Designing an antibody Fv against a bacterial alpha-1,6-glucosidase domain-containing protein

Target sequence: NANIKPAPADIAYARDTFRDLLAIRSSSTLFRLRTAEDIKQRLRFFNTGPSQVPTVIAAHIDGKGYAGARFKSITYLINVDKVAQRITVDEEKGRNYQLHPVHTRMTAGDKRVASEAKYDKTTGTYVIPARSAVVFVEN

Starting Fv, numbered sequentially along each chain: VH: QVQLKESGPGLVAPSQSLSITCTVSGFSLTDVYVSWIRQPPGKGLEWLGVIFLLGHGQYNSAFLSRLSISKDNSKSQVFLKMNSLQTDDTAIYYCVRMKDDRHDVWGAGTTVTVSS VL: DVLMTQTPLSLPVSLGDQASISCRSSQSLQDFEGTNFLEWYLQKPGQSPQLLIYKASNRASGVPDRFSGSGSGTDFTLKINRVEAEDLGLYYCFQNLQPPLTFGGGTKLEIK

Co-folded model of the target and the binder:
């Protein structure tokens, strides 16, 4: 039934977005921390208090000295809201972040990330598109 | 038959804007990306940017402030607009289909000369 | 930006010779799955470029089997087994992985 069948662009978006998440996960062992101790020492969630933006998950993973990390650190953000969200995290000031290469490649499933996701190192502020998962990395 | 055809102004004065229309046939713009690529006289090829399935564009940073790519799927047309032309923007401009991760079909190109 | 360096710039041949063109990239063109996003094009005089090879080693539809591509990562080669007159022109390599997408400087295949 054509009326309920996803358009070809929607199918490609879903496939390519899923492939991108798998590629990001494979790019670094920081997405596969082996022990509870590693998690306690390296993973830190933000946006968790009474003033949180309830539709955003934001987390930092410290990669220094971790085998297979490939990055000094990462911060990932997931925005489930239907509007873009802005999150300011004071302790994220001053990082030398770039978007994960998967977000900027021609094969990226979510084309919005390369142009719309932002990180301002002066303020520690992230802008995350609606309904997106975004990963920043420091090499 | 899969075909892309560029239609542009030919001659443009410096500081003016360029508008080129790429009309496609034999395939749907909802299924493919389209890149714009140019070739200055006697020089190599230079990628300008791309328009993706859902209408987002991505641009070569050397042209980012001057370029806009858009499309109308129902008219089978892709549009290139470039502002503030200089004489070194003289080139053949191509629209190129990108399907299955490859630039597989090129238009014949349209020559744009920037001269007073 | 990913710099693409082609050698040689000019390659004179006799018909029937084997020709070999090299392309190097300043960064790996291989994604995490092992796919190499490298394309080869031929531009005959007065014509637009035409795709010969995609993903480093796959011949595009209609391209004769005397053309073959090889290589991975940062080093790629296009070979033409027995050059014919219709093969003369400008050859370009092109990386299709990381914007801005970039071309090599070109190699002119011409009769000696």
């Amino acid at each position: 039934n054509a009326n309920i069948k996803p358009a070809p662009a929607d199918i490609a978006y879903a496939r390519d977005t899923f492939r991108d998440l798998l590629a990001i996960r494979s790019s670094s062992t920081l997405f596969r921390l082996r022990t509870a101790e590693d998690i306690k020492q390296r993973l830190r969630f933000f946006n968790t208090g009474p003033s949180q933006v309830p539709t955003v998950i934001a987390a930092h993973i410290d990669g220094k000295g971790y085998a297979g990390a490939r990055f000094k650190s990462i911060t990932y953000l997931i925005n489930v809201d239907k509007v873009a969200q802005r999150i300011t995290v004071d302790e994220e000031k001053g990082r030398n972040y770039q978007l994960h290469p998967v977000h900027t490649r021609m094969t990226a499933g979510d084309k919005r990330v390369a142009s719309e996701a932002k990180y301002d190192k002066t303020t520690g502020t992230y802008v995350i598109p609606a309904r997106s998962a975004v990963v920043f990395v420091e090499n | 038959q899969v075909q892309l055809k560029e239609s542009g102004p030919g001659l443009v004065a410096p500081s003016q804007s360029l508008s080129i229309t790429c009309t496609v046939s034999g395939f749907s713009l909802t299924d493919v990306y389209v890149s714009w690529i140019r070739q200055p006289p006697g020089k190599g090829l230079e990628w300008l940017g791309v328009i993706f399935l859902l209408g987002h564009g991505q641009y070569n940073s050397a042209f980012l402030s001057r370029l806009s790519i858009s499309k109308d799927n129902s008219k089978s047309q892709v549009f290139l607009k470039m502002n503030s032309l200089q004489t070194d923007d003289t080139a053949i401009y191509y629209c190129v289909r990108m399907k299955d991760d490859r630039h597989d079909v090129w238009g014949a190109g349209t020559t744009v000369t920037v001269s007073s | 930006d990913v710099l693409m360096t082609q050698t040689p710039l000019s390659l004179p041949v006799s018909l029937g010779d084997q020709a070999s063109i090299s392309c190097r990239s300043s960064q790996s063109l291989q994604d995490f799955e092992g796919t190499n996003f490298l394309e080869w094009y031929l531009q005959k005089p007065g014509q637009s470029p035409q795709l010969l090879i995609y993903k480093a080693s796959n011949r595009a539809s209609g391209v004769p089997d005397r053309f073959s591509g090889s290589g991975s990562g940062t080093d790629f080669t296009l070979k033409i087994n027995r050059v014919e007159a219709e093969d003369l022109g400008l050859y370009y390599c092109f990386q299709n992985l990381q914007p801005p997408l970039t071309f090599g400087g070109g190699t002119k295949l011409e009769i000696k």

Every structure here, and every gain, loss or lack of change in binding, was computed rather than measured.

1. The first trial made the swaps heavy T30L + light P99Y. Heavy Thr30 had grazed target Ala9, while light Pro99, in CDR-L3, had rested against target Arg105 and Met106. Computed binding went down sharply. No reliable pose emerged, so the cause was uncertain, but a bulky tyrosine may not have fitted where the compact proline ring sat.

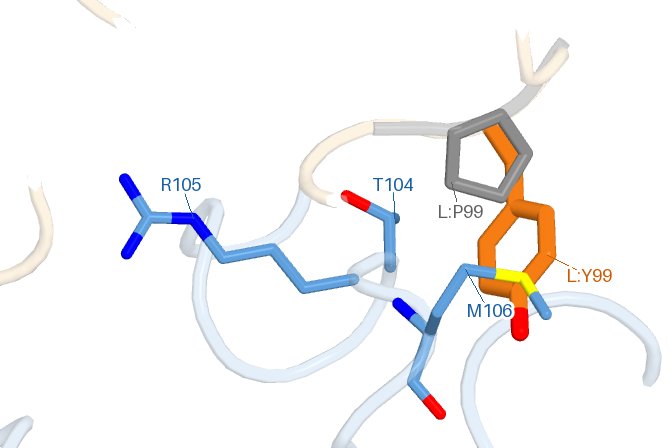
Light P99Y laid onto the earlier pose, with the old side chain gray, the new one orange, and target Thr104, Arg105 and Met106 blue. Only one of the repeated predictions is pictured each time, with dashes for its possible hydrogen bonds; the text goes by what most predictions agree on, which may be fewer bonds.

2. Heavy L53I + light L97S replaced two leucines. The heavy one had touched target Ala9; the light one had lain against target Arg105 and shared a backbone hydrogen bond with Met106. The variant was a far poorer predicted binder and could not be placed confidently. Serine may have been too small to cover the arginine's hydrocarbon stem.

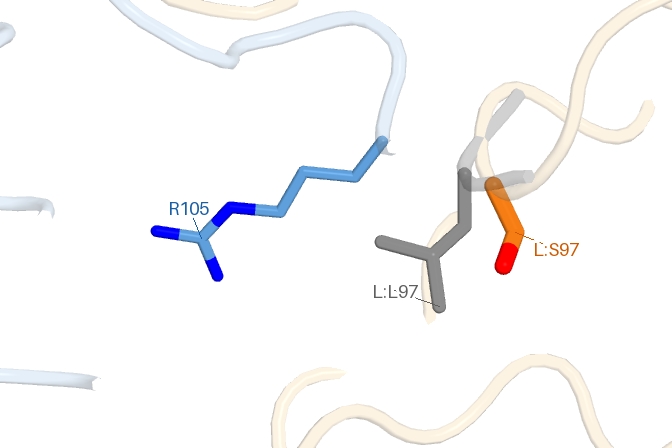
Light L97S beside target Arg105.

3. Heavy F52L + light N96Q changed a CDR-H2 ring that had leaned on target Lys111 and an asparagine that had brushed target Met106. The pair was predicted to weaken binding greatly. There was no dependable pose to inspect, though losing a flat aromatic face against the lysine chain was a plausible cost.

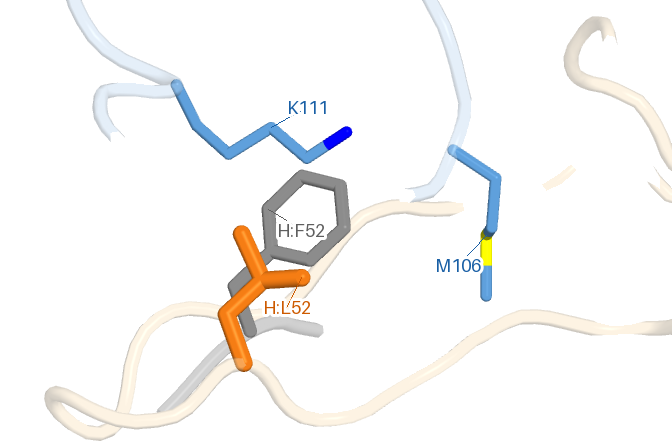
Heavy F52L with target Met106 and Lys111.

4. Next came heavy Y33G + light F32I. Heavy Tyr33 had packed against and hydrogen-bonded to target Lys111, and light Phe32 had covered Ala23 and Ser26 on a target helix. Computed binding stayed about level, and neither swap was kept. Glycine made no stable contact, while isoleucine met target Arg19, Leu22 and Ala23. New packing of heavy Phe52 and Gln58 on target Met106 and Ala114, respectively, may have offset the missing tyrosine.

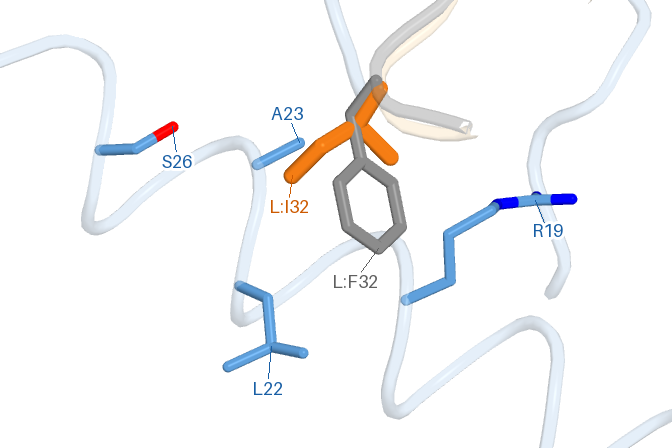
Light F32I, with the old binder laid onto the new pose, near target Arg19, Leu22, Ala23 and Ser26.

5. Light F32Q + light L101F altered the same helix-facing phenylalanine and a CDR-L3 leucine that had contacted target Met106. This design was predicted to bind much more weakly, with no trustworthy pose. The larger ring at light 101 may have crowded the methionine, although the glutamine could also have contributed.

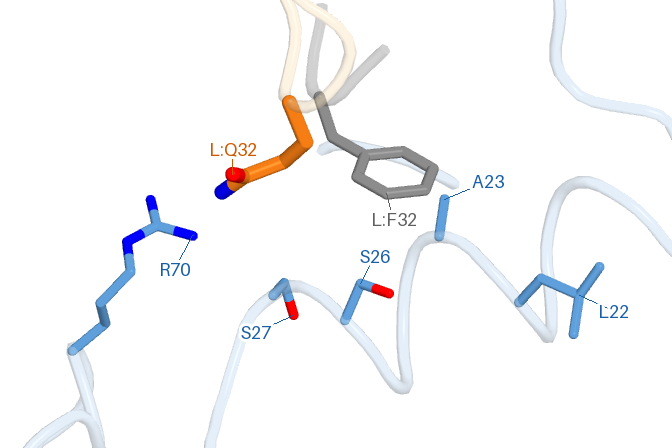
Light F32Q laid onto the earlier pose, among target Leu22, Ala23, Ser26, Ser27 and Arg70.

6. Light F37W + light L97F enlarged two side chains that had sat against target Thr107 and Arg105, respectively. Computed binding went down steeply, leaving the starting design as the baseline. The complex could not be modelled with confidence; perhaps there was too little room beside this target loop for both larger rings.

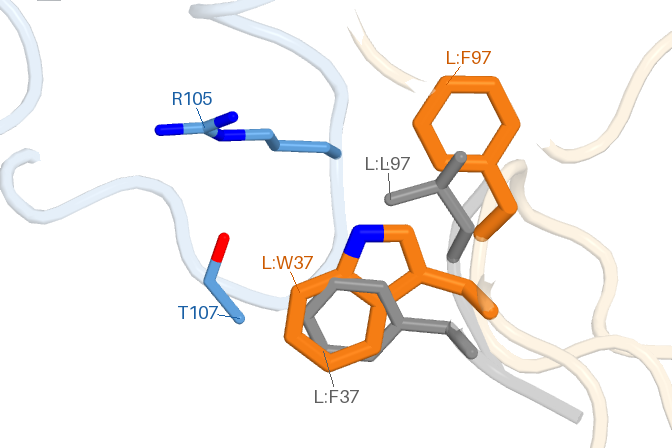
Light F37W + light L97F around target Arg105 and Thr107.

7. Both swaps in heavy M98Y + heavy D101R lay in CDR-H3, where the methionine had touched target Met106 and the aspartate had only skimmed target Thr107. The result was a far better predicted binder and became the baseline. Heavy Tyr98 kept the Met106 contact, and heavy Arg101 packed against Thr107 despite the nearby positive charge of target Arg19. That target arginine gained a salt bridge with light Glu33 and contact with light Phe32, while light Gln98 hydrogen-bonded to the backbone of target Pro101. These additions probably outweighed the loss of light Leu97's backbone bond and light Pro99's packing with Met106, but neither swap could be credited alone.

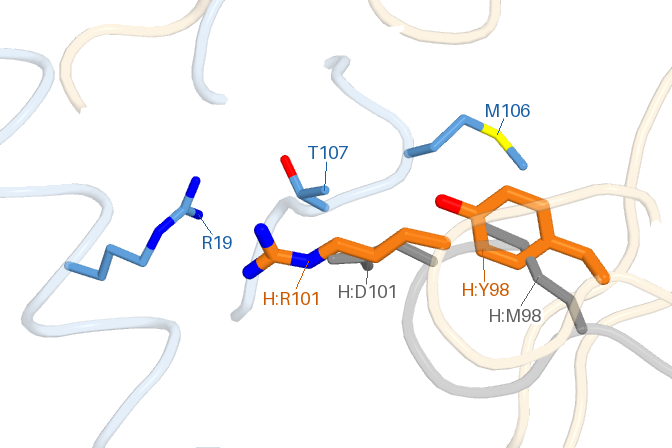
Heavy M98Y + heavy D101R with target Arg19, Met106 and Thr107.

8. Heavy Y98V + light D31T exchanged the new tyrosine on target Met106 and an aspartate at the fringe of target Arg105. Together they were predicted to weaken binding severely, and no convincing pose was found. Short, branched valine probably lacked the reach that both methionine and tyrosine had offered.

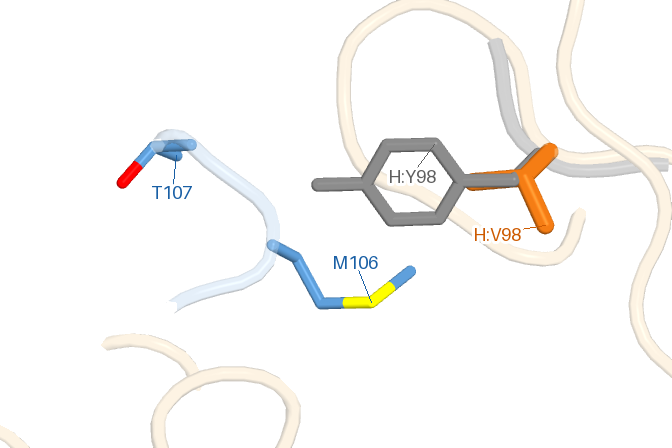
Heavy Y98V laid onto the earlier pose, next to target Met106 and Thr107.

9. In heavy F52W + light P99Y, the outgoing phenylalanine had contacted target Lys111, and the proline target Thr104 and Arg105. Computed binding went far down, and the pose was unresolved. Tyrosine at light 99 had now appeared in two large predicted losses, which suggested a poor fit without clearing the tryptophan of blame.

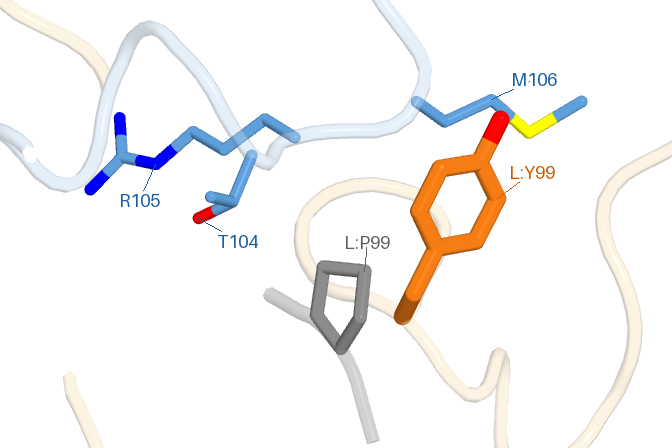
Light P99Y beside target Thr104, Arg105 and Met106.

10. Heavy L54K + light F32E replaced a leucine with no lasting target contact and the ring spanning target Arg19, Leu22, Ala23 and Ser26. The variant was predicted to bind more tightly, and both swaps were carried forward. Light Glu32 still touched Ala23 and formed a salt bridge with target Arg105, while light Leu97 and Pro99 regained their Met106 interactions. Light Glu33 lost its bridge to Arg19, and light Gln98 a hydrogen bond to Arg105. The new charge pair seemed the likeliest benefit, since the lysine made no steady contact, though the swaps were not tested separately.

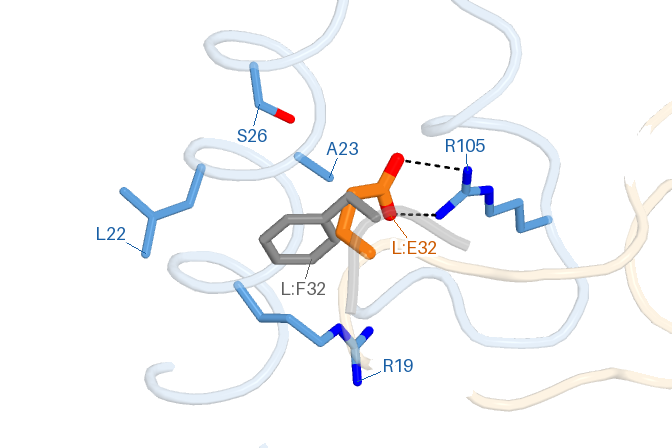
Light F32E with target Arg19, Leu22, Ala23, Ser26 and Arg105.

11. Light N96F + light L101I changed two neighbours of target Met106: the asparagine had scarcely reached it, and the leucine had packed against it. Computed binding went down. Both new side chains contacted the methionine, but light Leu97 lost its backbone bond, heavy Arg101 left target Thr107, and light Pro99 left target Arg105. Reshaping the pocket may have displaced the target loop.

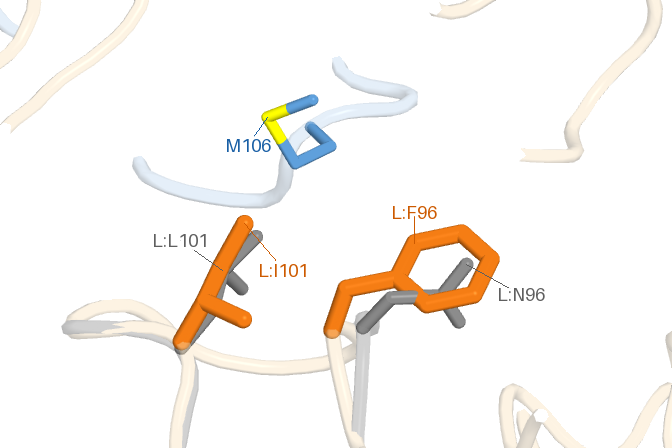
Light N96F + light L101I around target Met106.

12. Light Q98D + light P99A shortened adjacent CDR-L3 residues. The glutamine had hydrogen-bonded to target Thr104 and the Pro101 backbone, and the proline had lain along target Thr104 to Met106. This was a poorer predicted binder. Aspartate traded those bonds for a salt bridge to target Arg105, alanine touched only Thr104, and light Leu97's backbone bond disappeared. The added charge pair apparently could not repay the lost bonding and packing.

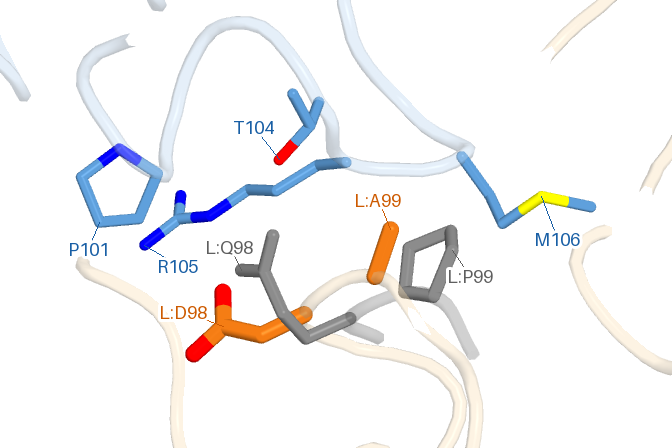
Light Q98D + light P99A with target Pro101, Thr104, Arg105 and Met106.

13. Heavy Y33R + light L97V removed a tyrosine resting on target Lys111 and the leucine resting on target Arg105. The design was predicted to bind far more weakly. The new arginine hydrogen-bonded to the target Met106 backbone but brought positive charge close to Lys111. Valine kept the backbone bond to Met106 yet no longer reached Arg105. Repulsion and lost packing may both have mattered.

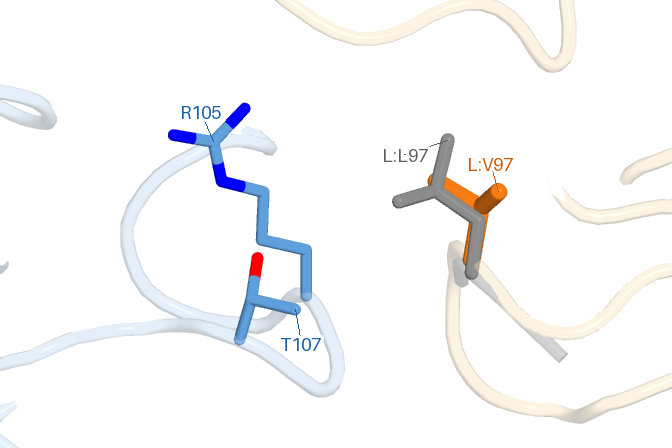
Light L97V near target Arg105 and Thr107.

14. Heavy Y33W + light F37W put tryptophans in place of rings that had touched target Lys111 and Thr107. The swaps were predicted to weaken binding. Both contacts survived, and heavy Trp33 also reached target Met106, but heavy Val50 lost touch with it. Heavy Arg101 exchanged Thr107 for a salt bridge with target Asp16, and light Gln98 lost its bond to target Pro101. The extra bulk seemed to unsettle the surrounding contacts.

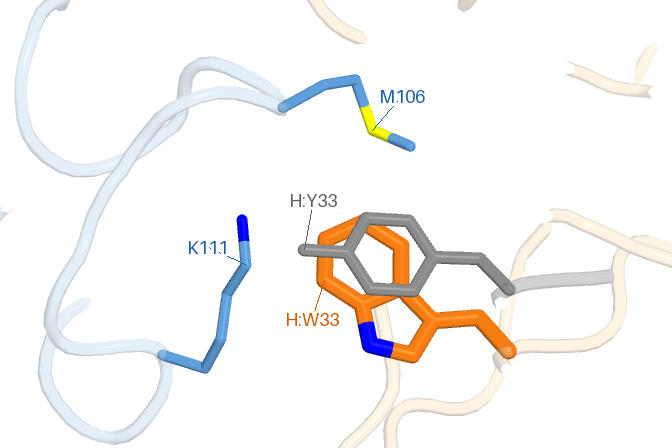
Heavy Y33W with target Met106 and Lys111.

15. Light L97E + light L101I replaced the leucines lying against target Arg105 and Met106. Computed binding went down. The contacts did not explain this: the old ones remained, and glutamate added hydrogen bonds to target Met106 and Thr107. Stripping water from a charged group may have cost more than those bonds returned, or isoleucine may have fitted less well.

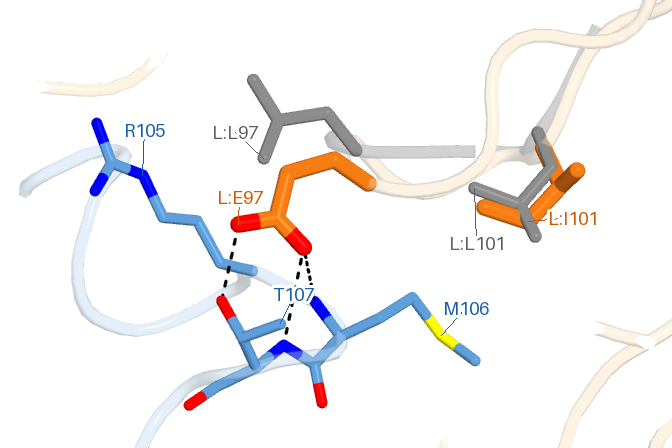
Light L97E + light L101I beside target Arg105, Met106 and Thr107.

16. Heavy G57A + light P99I changed a CDR-H2 glycine with no stable contact and the proline along target Thr104 to Met106. The pair was predicted to strengthen binding and joined the baseline. Alanine just grazed target Ser115. Isoleucine packed against Thr104 and Met106, and both it and light Gln98 gained hydrogen bonds to the Thr104 backbone, while heavy Gln58 lost one. Unlike proline, isoleucine has a backbone NH to donate. So do alanine and tyrosine, however, so its intermediate size probably mattered too.

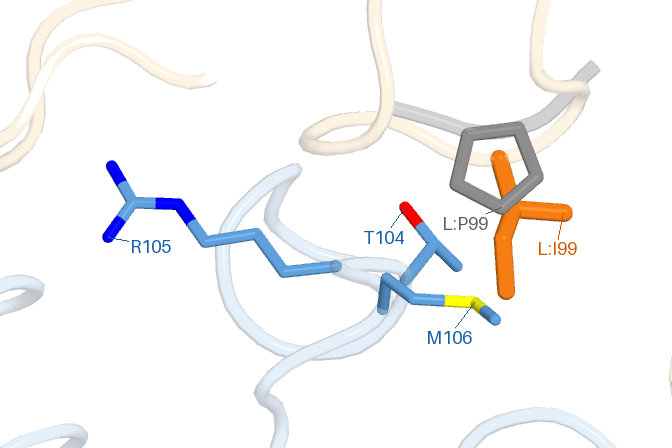
Light P99I with target Thr104, Arg105 and Met106.

17. Heavy S35N + light F37Y involved a serine that had made no steady contact and the phenylalanine on target Thr107. Computed binding was essentially unchanged, so the baseline stood. Asparagine only brushed target Met106, and tyrosine packed on Thr107 as before, suggesting that its hydroxyl added little.

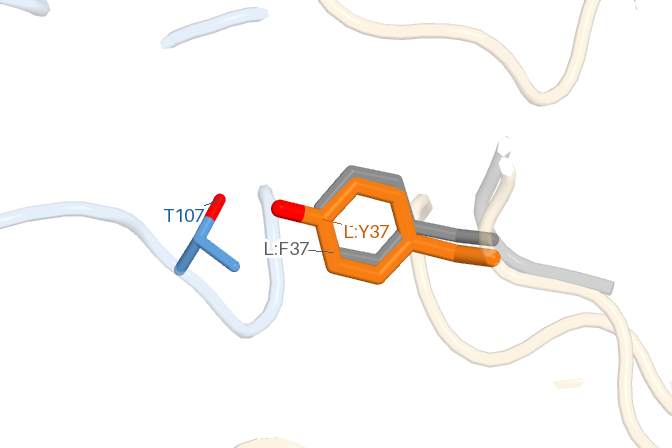
Light F37Y next to target Thr107.

The best design came from trial 16 and was a far better predicted binder than the start. It carried heavy L54K + G57A + M98Y + D101R and light F32E + P99I.

Final sequence: VH: QVQLKESGPGLVAPSQSLSITCTVSGFSLTDVYVSWIRQPPGKGLEWLGVIFLKGHAQYNSAFLSRLSISKDNSKSQVFLKMNSLQTDDTAIYYCVRYKDRRHDVWGAGTTVTVSS VL: DVLMTQTPLSLPVSLGDQASISCRSSQSLQDEEGTNFLEWYLQKPGQSPQLLIYKASNRASGVPDRFSGSGSGTDFTLKINRVEAEDLGLYYCFQNLQIPLTFGGGTKLEIK

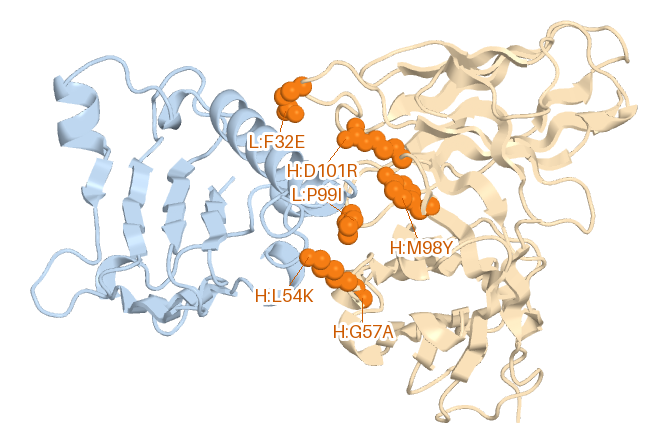
The final complex, with the target pale blue, the binder pale orange, and side chains that differ from the start as orange spheres.

The predictions favored a binder that gripped the target from Thr104 to Thr107 and surrounded Met106 with aromatic and aliphatic side chains: heavy Tyr33, Val50 and Tyr98, and light Ile99 and Leu101. Light Leu97, Gln98 and Ile99 supplied hydrogen bonds to the target backbone. Around this core, the preferred design placed acidic light Glu32 by target Arg105, heavy Phe52 on target Lys111, and long heavy Arg101 on target Thr107, which also accepted phenylalanine or tyrosine at light 37.

Because swaps came in pairs, individual preferences remained inferences. Still, the predictions disfavored designs with large rings at light 96, 97, 99 or 101, tryptophan at light 37, valine at heavy 98, or arginine at heavy 33 beside target Lys111. Every variant that replaced heavy Phe52 or light Leu97, Gln98 or Leu101 was a poorer predicted binder, even when it gained hydrogen bonds or a salt bridge.